Mutating a Nanobody Against a Xanthomonadaceae Solute-Binding Protein

The target was a solute-binding protein family 3/N-terminal domain-containing protein from Xanthomonadaceae.

Target sequence: MFIRTWLALLLLSLAACNGYPRDTEGSSERARETMRVGVSHDPPFVELRAGHDPTGSEIELVQAFARDRGYTVEWIADGHDELMTALLDYRLHMVVGGHTDDSPWKDVGWSRDFVLRDPDGTLARRRFALPPGENAWQLTLDRYLHTRERMLR

Starting nanobody, numbered sequentially rather than by an antibody scheme: EVQLVESGGGLVQPGGSLRLSCAASGFTFNVYAMSWVRQAPGKGLEWIGRISIVGKTYYNPSLKSLVTISRDNSKNTLYLQMNSLRAEDTATYYCARVSLGVGDGDIEGLDYWGQGTTVTVSS

Computed backbone of the complex, before any changes:
């Protein structure tokens, strides 16, 4: 009777942990040290200039997200295909810029869509690429994007 | 702190081969593209090539037949293999980390450099 009570409590604690969104590869935990963001040149959303931090409306959104969470951001530049390959290998937290509507990258965890306004007033529907199966990480970003969308209305 | 330490330089006869190594520490090596650059005595810096975070290589066309760049992310090490060396290949060889927005051949965008290792090709 006594041993079975302890086993039931242990199993309940394990089930509670398993029922919470979690990361397969620990992206949320690593982001608290440094959030690594791959950046593809894609003006006006992402503008890369040698020797300078990236700029653009997607960069501003990433910086706002990082400030909200207290993350330090490290910007990683390479070719777009190289960044996406590194993302799928869990070396990056996200890739911003360079995405197409019909992306050939089938295994990526896509963020929810968000809307940005170009300098010319044109609205663009965009998304960030995330590592697959990092469900707590994806939820963290998607909640931020959802809250942002409501605040802009 | 970011550190890059080259090794493997020395004296080699014309026609010889040499493999240089660059040991990286103080940063997450596998998320940075890396580059090799050389400087012959009394000359300016010459870009040799770049290796991407996934191992794809890009070379100075004038050196492409002489060199092979590789990396081992498990050892945090960058390599430069040189073959069929000539007297004009005498130089100090540097490894460097590629920063944001750097195009191929763009030396100004390399943010951290090693101390260099000297290769002398002489009979």
């Amino acid at each position: 009777m006594f041993i079975r009570t302890w086993l039931a409590l242990l199993l309940l604690s394990l089930a509670a942990c398993n029922g919470y969104p979690r990361d397969t590869e620990g992206s949320s935990e690593r982001a608290r040290e440094t959030m690594r963001v791959g950046v593809s040149h894609d003006p006006p959303f992402v503008e890369l200039r040698a020797g300078h931090d990236p700029t653009g409306s997607e960069i501003e959104l990433v910086q706002a997200f990082a400030r909200d969470r207290g993350y330090t951001v490290e910007w990683i530049a390479d070719g777009h295909d190289e960044l996406m390959t590194a993302l799928l290998d869990y070396r990056l937290h996200m890739v911003v810029g360079g995405h197409t509507d019909d992306s050939p990258w089938k295994d990526v965890g896509w963020s929810r869509d968000f809307v940005l306004r170009d300098p010319d007033g044109t609205l663009a529907r965009r998304r960030f690429a995330l590592p697959p199966g990092e469900n707590a990480w994806q939820l963290t970003l998607d909640r931020y994007l959802h809250t942002r969308e409501r605040m802009l209305r | 702190e970011v550190q890059l330490v080259e090794s493997g330089g020395g004296l080699v006869q014309p026609g010889g081969s040499l493999r240089l190594s660059c040991a990286a520490s103080g940063f997450t090596f596998n998320v940075y593209a890396m580059s090799w650059v050389r400087q012959a005595p009394g000359k300016g810096l010459e870009w040799i090539g770049r290796i991407s975070i996934v191992g794809k290589t890009y070379y100075n066309p004038s050196l492409k037949s002489l060199v092979t760049i590789s990396r081992d992310n498990s050892k945090n090490t960058l390599y430069l293999q040189m073959n069929s060396l000539r007297a004009e290949d005498t130089a100090t060889y540097y490894c460097a980390r590629v920063s944001l927005g750097v195009g191929d051949g763009d030396i100004e965008g390399l943010d951290y450099w090693g101390q260099g290792t000297t290769v002398t090709v002489s009979s």

All structures and binding outcomes here were predicted from models of the interface, not measured.

Trial 1 changed binder valine 31 to tyrosine, serine 52 to alanine, glycine 101 to aspartate and valine 102 to tryptophan, spanning all three binding loops (CDRs). Val31 had rested against target Arg36, Ile76 and Arg91, and Ser52 against target Glu82, while the other two made only glancing contact. The result was a large predicted loss. The variant could not be placed reliably, so no single mutation could be blamed.

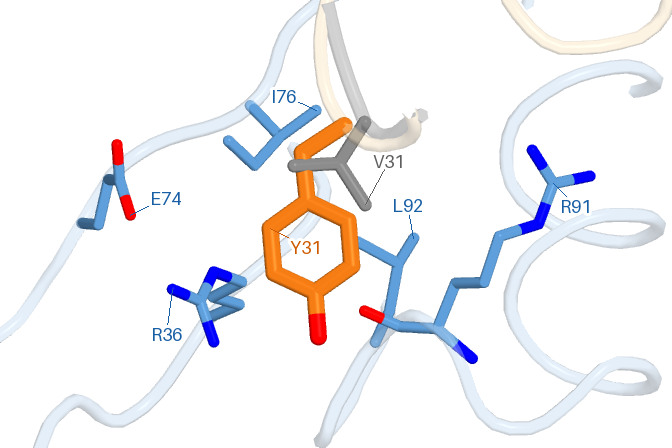
Valine 31 (gray) to tyrosine (orange), overlaid on the earlier pose, with target Arg36, Ile76 and Arg91 (blue). Here and below, any dashes link polar atoms that lie close in one sampled model; some don't hold up in repeat predictions, and the text doesn't count them.

Trial 2 mutated only serine 52 to arginine, in CDR2 beside target Glu82. Predicted affinity fell sharply, and no dependable pose emerged. Although the nearby acid offered a complementary charge, arginine probably needed more room than this position allowed.

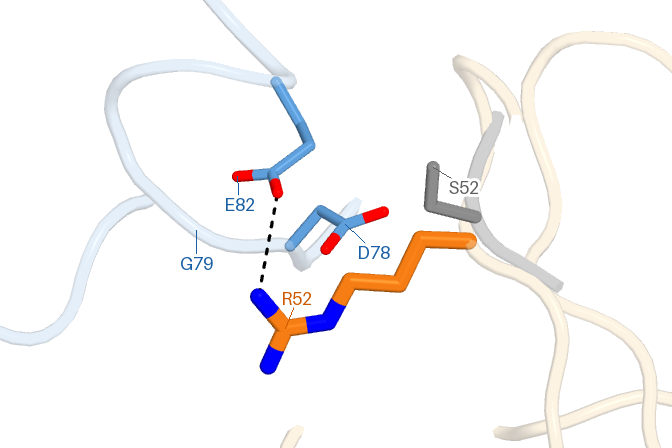
Serine 52 to arginine, with target Asp78, Gly79 and Glu82.

Trial 3 changed isoleucine 53 to glutamate. This CDR2 residue had packed against target Asp78, Glu82 and Ala86, its backbone hydrogen bonding to target Asp78 and Arg91. The mutation was computed to be strongly unfavorable. No reliable complex formed in the model, plausibly because a carboxylate was repelled by the two target acids.

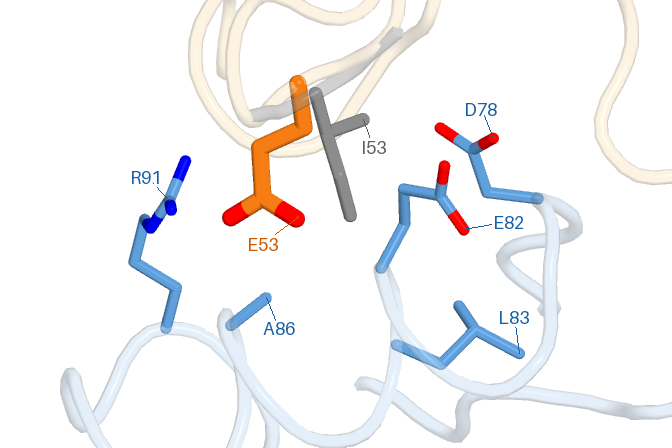
Isoleucine 53 to glutamate, overlaid on the earlier pose, with target Asp78, Glu82, Ala86 and Arg91.

Trial 4 combined valine 54 to tyrosine with leucine 100 to glutamate. Val54 had touched Glu82 and Thr85 on a target helix, while Leu100, in CDR3, lay against target Asp53, Pro54, Trp75, Ile76 and Ala77. Computed binding went far down. Without a trustworthy pose, the effects of added bulk and added charge could not be separated.

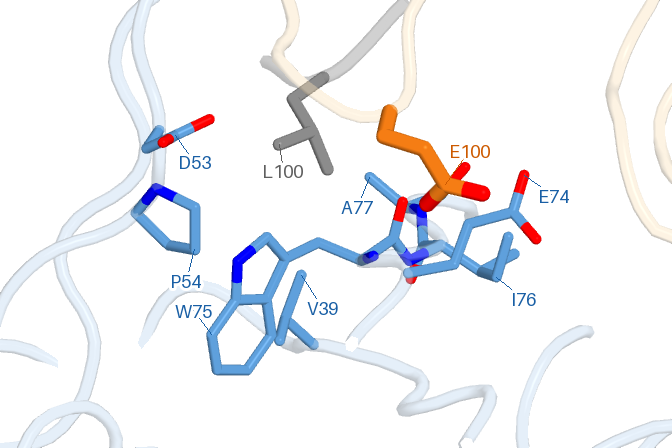
Leucine 100 to glutamate, overlaid on the earlier pose, with target Asp53, Pro54 and Trp75.

Trial 5 changed isoleucine 53 to leucine and lysine 56 to arginine in CDR2. Ile53 had sat among target Asp78, Glu82 and Ala86, whereas Lys56 scarcely reached Glu82. Predicted affinity rose, and this variant became the current lead. Leu53 preserved the packing and backbone hydrogen bonds, and Arg56 formed a salt bridge with target Glu82. Arginine's broad guanidinium group pairs well with carboxylates, a plausible source of the gain, although neither mutation was tested alone.

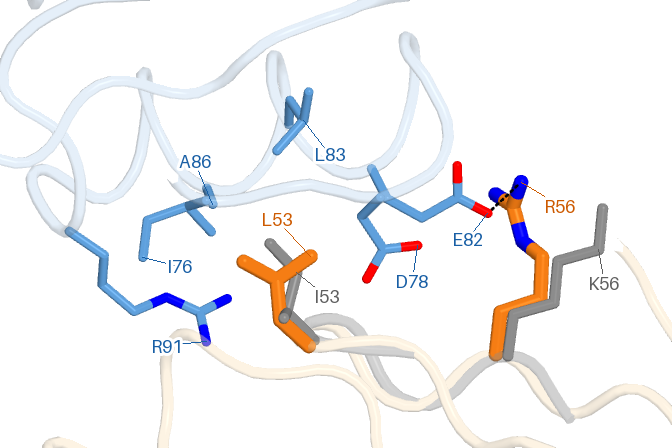
Isoleucine 53 to leucine and lysine 56 to arginine, with target Asp78, Glu82 and Ala86.

Trial 6 mutated leucine 100 to threonine. In the current lead, the leucine touched target Asp53, Pro54 and Ala77. The predicted effect was positive, and the mutation was carried forward. Thr100 hydrogen bonded to the backbone of target Arg49 and Gly51, although binder Arg50 lost its salt bridge with target Asp78. A small hydroxyl-bearing side chain apparently suited the backbone of this target loop.

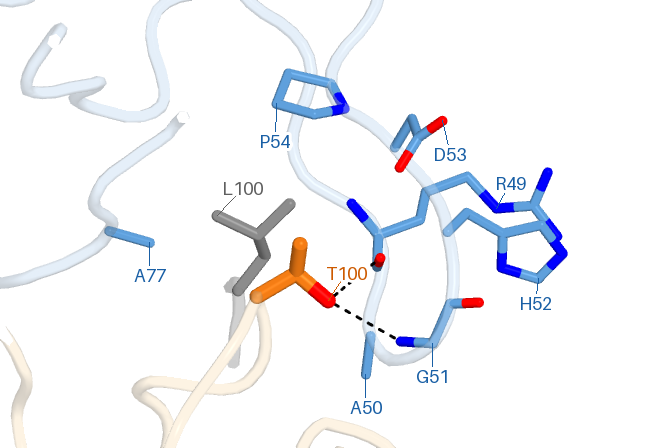
Leucine 100 to threonine, with target Arg49, Gly51, Asp53 and Pro54.

Trial 7 changed valine 54 to arginine, where the binder met target Glu82 and Thr85. A large predicted loss followed. Arg54 made a salt bridge to Glu82 and a hydrogen bond to Thr85, but binder Arg56 lost its own bridge to Glu82, and binder Leu53 lost its backbone bond to target Arg91. The new arginine seemed to gain its contacts at the expense of established ones.

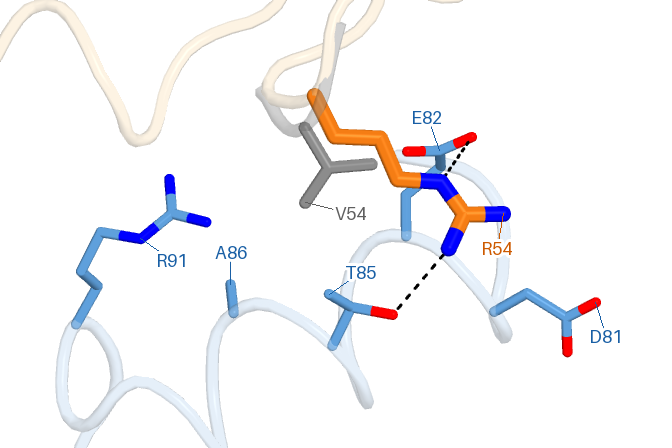
Valine 54 to arginine, with target Glu82, Thr85 and Arg91.

Trial 8 paired serine 99 to aspartate with glycine 101 to methionine. These CDR3 residues had only grazed target Ala77 and Ala50, respectively. Computed binding was essentially unchanged, and the current lead stayed. Asp99 remained marginal, Met101 packed against target Ala77 and Asp78, and binder Arg50 regained its salt bridge. Binder Thr100 lost its hydrogen bonds, however, so the changes may have cancelled.

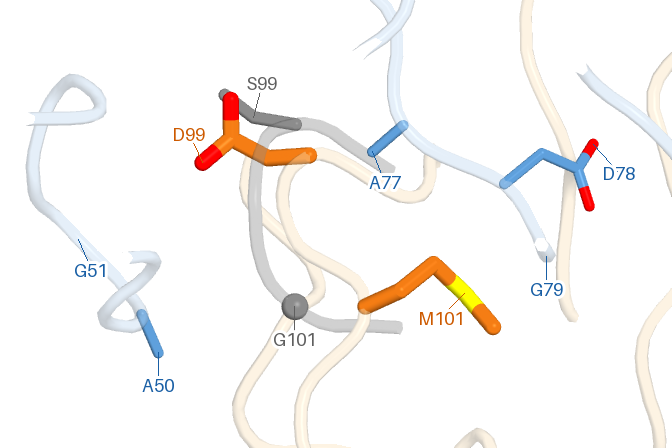
Serine 99 to aspartate and glycine 101 to methionine, with target Ala50, Ala77 and Asp78.

Trial 9 mutated valine 102 to tyrosine, at a CDR3 position then touching target Ala77 and Asp78. The predicted effect was about neutral, and the mutation was not kept. Tyrosine touched the same residues, while binder Arg50 recovered its bridge and Thr100 shifted its hydrogen bonding to the backbone of target His52. The ring appeared to rearrange contacts without net benefit.

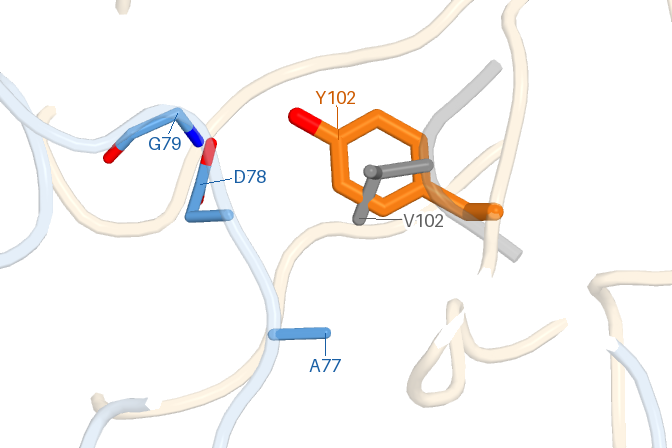
Valine 102 to tyrosine, with target Ala77, Asp78 and Gly79.

Trial 10 changed valine 54 to histidine and glutamate 108 to valine. Val54 had leaned on the target helix, and Glu108, in CDR3, shared a backbone-to-backbone hydrogen bond with target Gly51. Predicted affinity fell steeply, and the binder's placement became uncertain. Crowding at position 54 would fit the earlier results, but the second mutation could also have contributed.

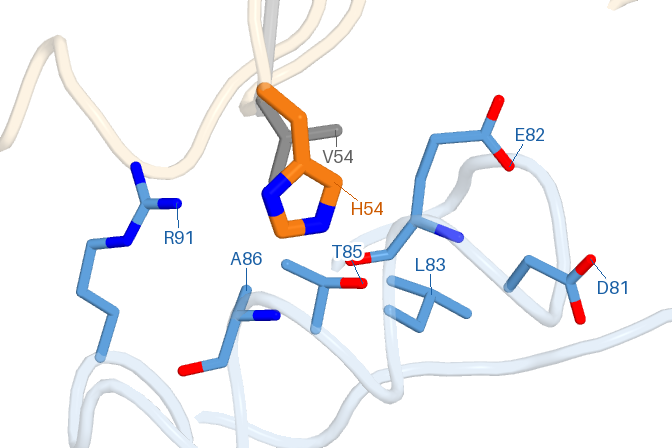
Valine 54 to histidine, overlaid on the earlier pose, with target Glu82, Thr85 and Ala86.

Trial 11 changed serine 52 to lysine, leucine 53 to histidine, valine 54 to asparagine and glutamate 108 to threonine. The first three had clustered around target Glu82, and the fourth bonded to target Gly51. The combination was computed to be highly unfavorable and gave no credible pose. Replacing three neighbors with polar, mostly larger side chains may have spoiled their fit against the helix.

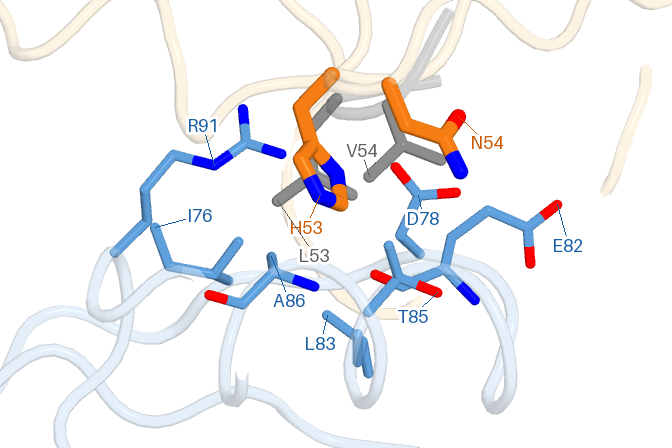
Leucine 53 to histidine and valine 54 to asparagine, overlaid on the earlier pose, with target Asp78, Glu82 and Thr85.

Trial 12 mutated tyrosine 58 to proline in CDR2, where the tyrosine had hydrogen bonded to target Glu82. Computed binding went down sharply. Pro58 made no lasting contact with the target, and CDR3 contacts shifted. Losing the hydrogen bond probably mattered, and proline may also have distorted the backbone.

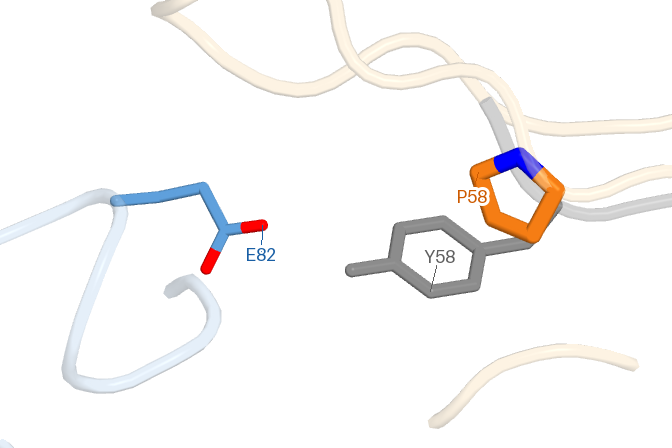
Tyrosine 58 to proline, with target Glu82.

Trial 13 changed arginine 56 to isoleucine and tyrosine 58 to glutamate. Both original residues had been polar partners of target Glu82. The predicted effect was strongly negative. Ile56 hardly reached that acid, and Glu58 found no steady partner. The likely cost was losing the salt bridge and hydrogen bond together while adding negative charge near an acidic surface.

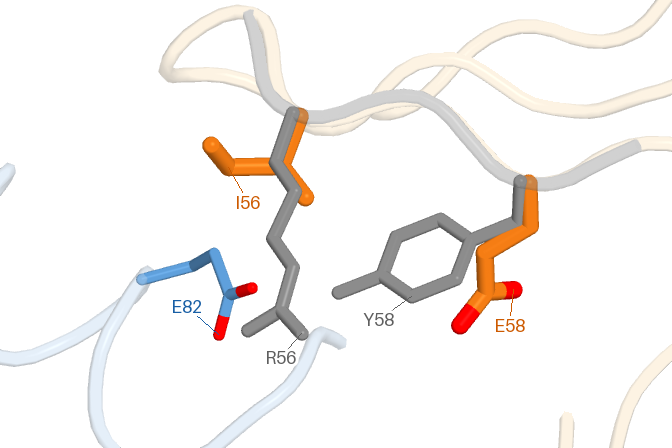
Arginine 56 to isoleucine and tyrosine 58 to glutamate, with target Glu82.

Trial 14 changed asparagine 30 to serine and alanine 33 to glycine in CDR1, plus glycine 101 to methionine and glutamate 108 to aspartate in CDR3. Asn30 and Glu108 had made backbone hydrogen bonds to target Arg91 and Gly51, respectively, while Ala33 and Gly101 only brushed the target. The result was a predicted gain, and all four mutations entered the current lead.

Ser30 kept its backbone bond, Gly33 and Asp108 made slight contact, and Met101 lay against target Ala77 and Asp78. Binder Arg50 regained its bridge, Tyr58 added packing against target Glu82, and Thr100 traded its hydrogen bonds for contact with target Leu48. Methionine may have helped by covering more target surface, but it had brought no net gain alongside Asp99 in trial 8, so the credit belonged to the combination.

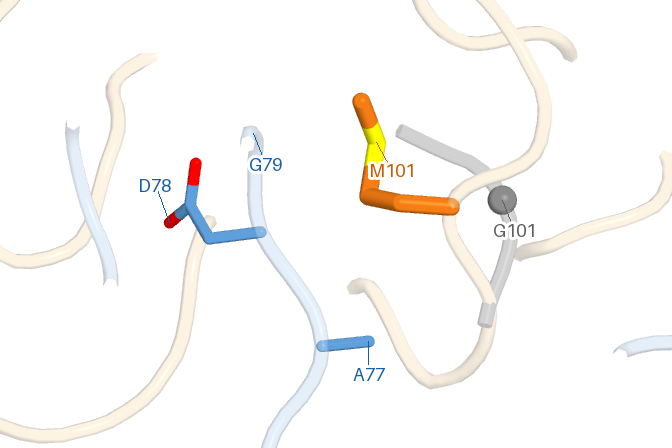
Glycine 101 to methionine, with the earlier binder overlaid on the new pose beside target Ala77, Asp78 and Gly79.

Trial 15 mutated tyrosine 32 to glutamine and glycine 33 to lysine. Tyr32 had covered Glu74 and Ile76 on a target strand and hydrogen bonded to Glu74, while Gly33 lightly touched target Ala77 and Asp78. Predicted affinity fell greatly. Gln32 retained little contact. Lys33 reached target Asp78 and bonded to the backbone of Ala77, but binder Arg50 lost its bridge. Both the missing ring and crowding by lysine were plausible causes.

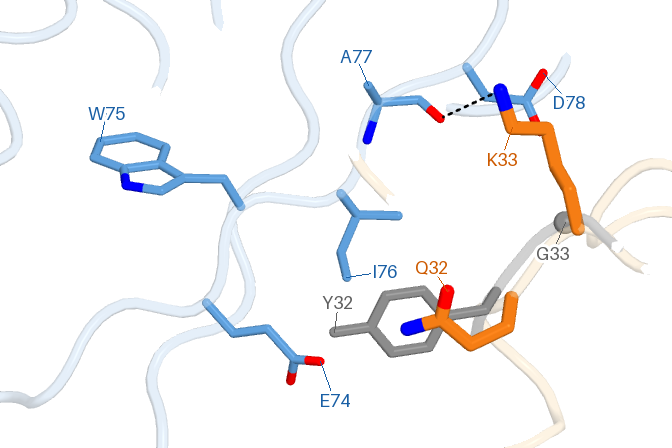
Tyrosine 32 to glutamine and glycine 33 to lysine, with target Glu74, Ile76, Ala77 and Asp78.

Trial 16 changed valine 31 to aspartate, where CDR1 rested on target Arg36 and Ile76. Computed binding went down. Asp31 formed a salt bridge with Arg36 but also sat near the like charge of target Glu74. Binder Thr28 lost its contacts with Arg36, and binder Tyr32 its packing on Glu74. Repulsion and these lost contacts probably outweighed the new bridge.

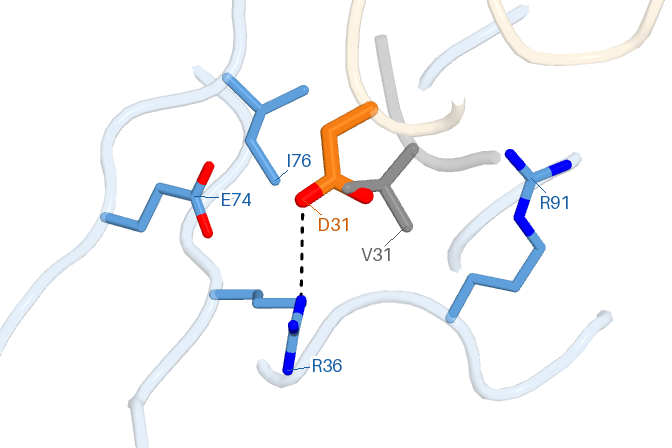
Valine 31 to aspartate, with target Arg36, Glu74 and Ile76.

Trial 17 combined valine 31 to glutamate with tyrosine 58 to lysine. Val31 had touched target Arg36 and Ile76, and Tyr58 had both packed against and hydrogen bonded to target Glu82. The predicted loss was large. No convincing pose was available to explain it, although both positions had already proved sensitive to single mutations.

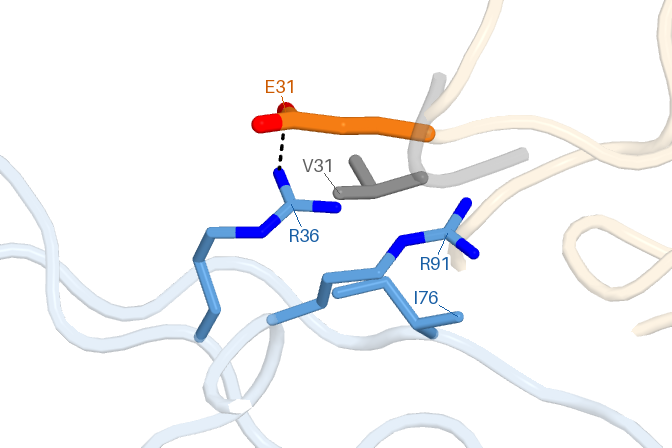
Valine 31 to glutamate, with target Arg36, Ile76 and Arg91.

The best design overall came from trial 14, with a confidently modelled interface and predicted binding far above that of the start. It carried Leu53 and Arg56 from trial 5, Thr100 from trial 6, and Ser30, Gly33, Met101 and Asp108 from trial 14.

Final sequence: EVQLVESGGGLVQPGGSLRLSCAASGFTFSVYGMSWVRQAPGKGLEWIGRISLVGRTYYNPSLKSLVTISRDNSKNTLYLQMNSLRAEDTATYYCARVSTMVGDGDIDGLDYWGQGTTVTVSS

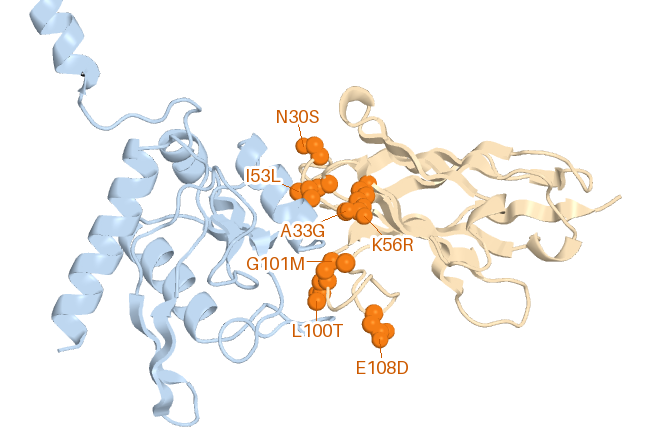
The final complex, with the target pale blue, the binder pale orange and side chains that differ from the start as orange spheres.

The predictions favored a binder whose CDR2 fitted closely around target Asp78 and Glu82. That meant a small serine at 52, aliphatic leucine and valine at 53 and 54, arginines at 50 and 56 to pair with the two acids, and tyrosine at 58 to hydrogen bond to Glu82. In CDR1, they favored keeping nonpolar Val31 and aromatic Tyr32 over target Ile76, with Thr28 bonding to target Arg36 and the backbone of Ser30 to target Arg91. CDR3 was more tolerant: threonine was preferred to leucine at 100, methionine at 101 belonged to the best combination, and valine or tyrosine served at 102.

The predictions disfavored arginine at binder positions 52 and 54, acids at 31 and 53, and every variant that gave up Tyr32 or Tyr58. They also argued against adding a salt bridge where it displaced contacts that neighboring residues already made.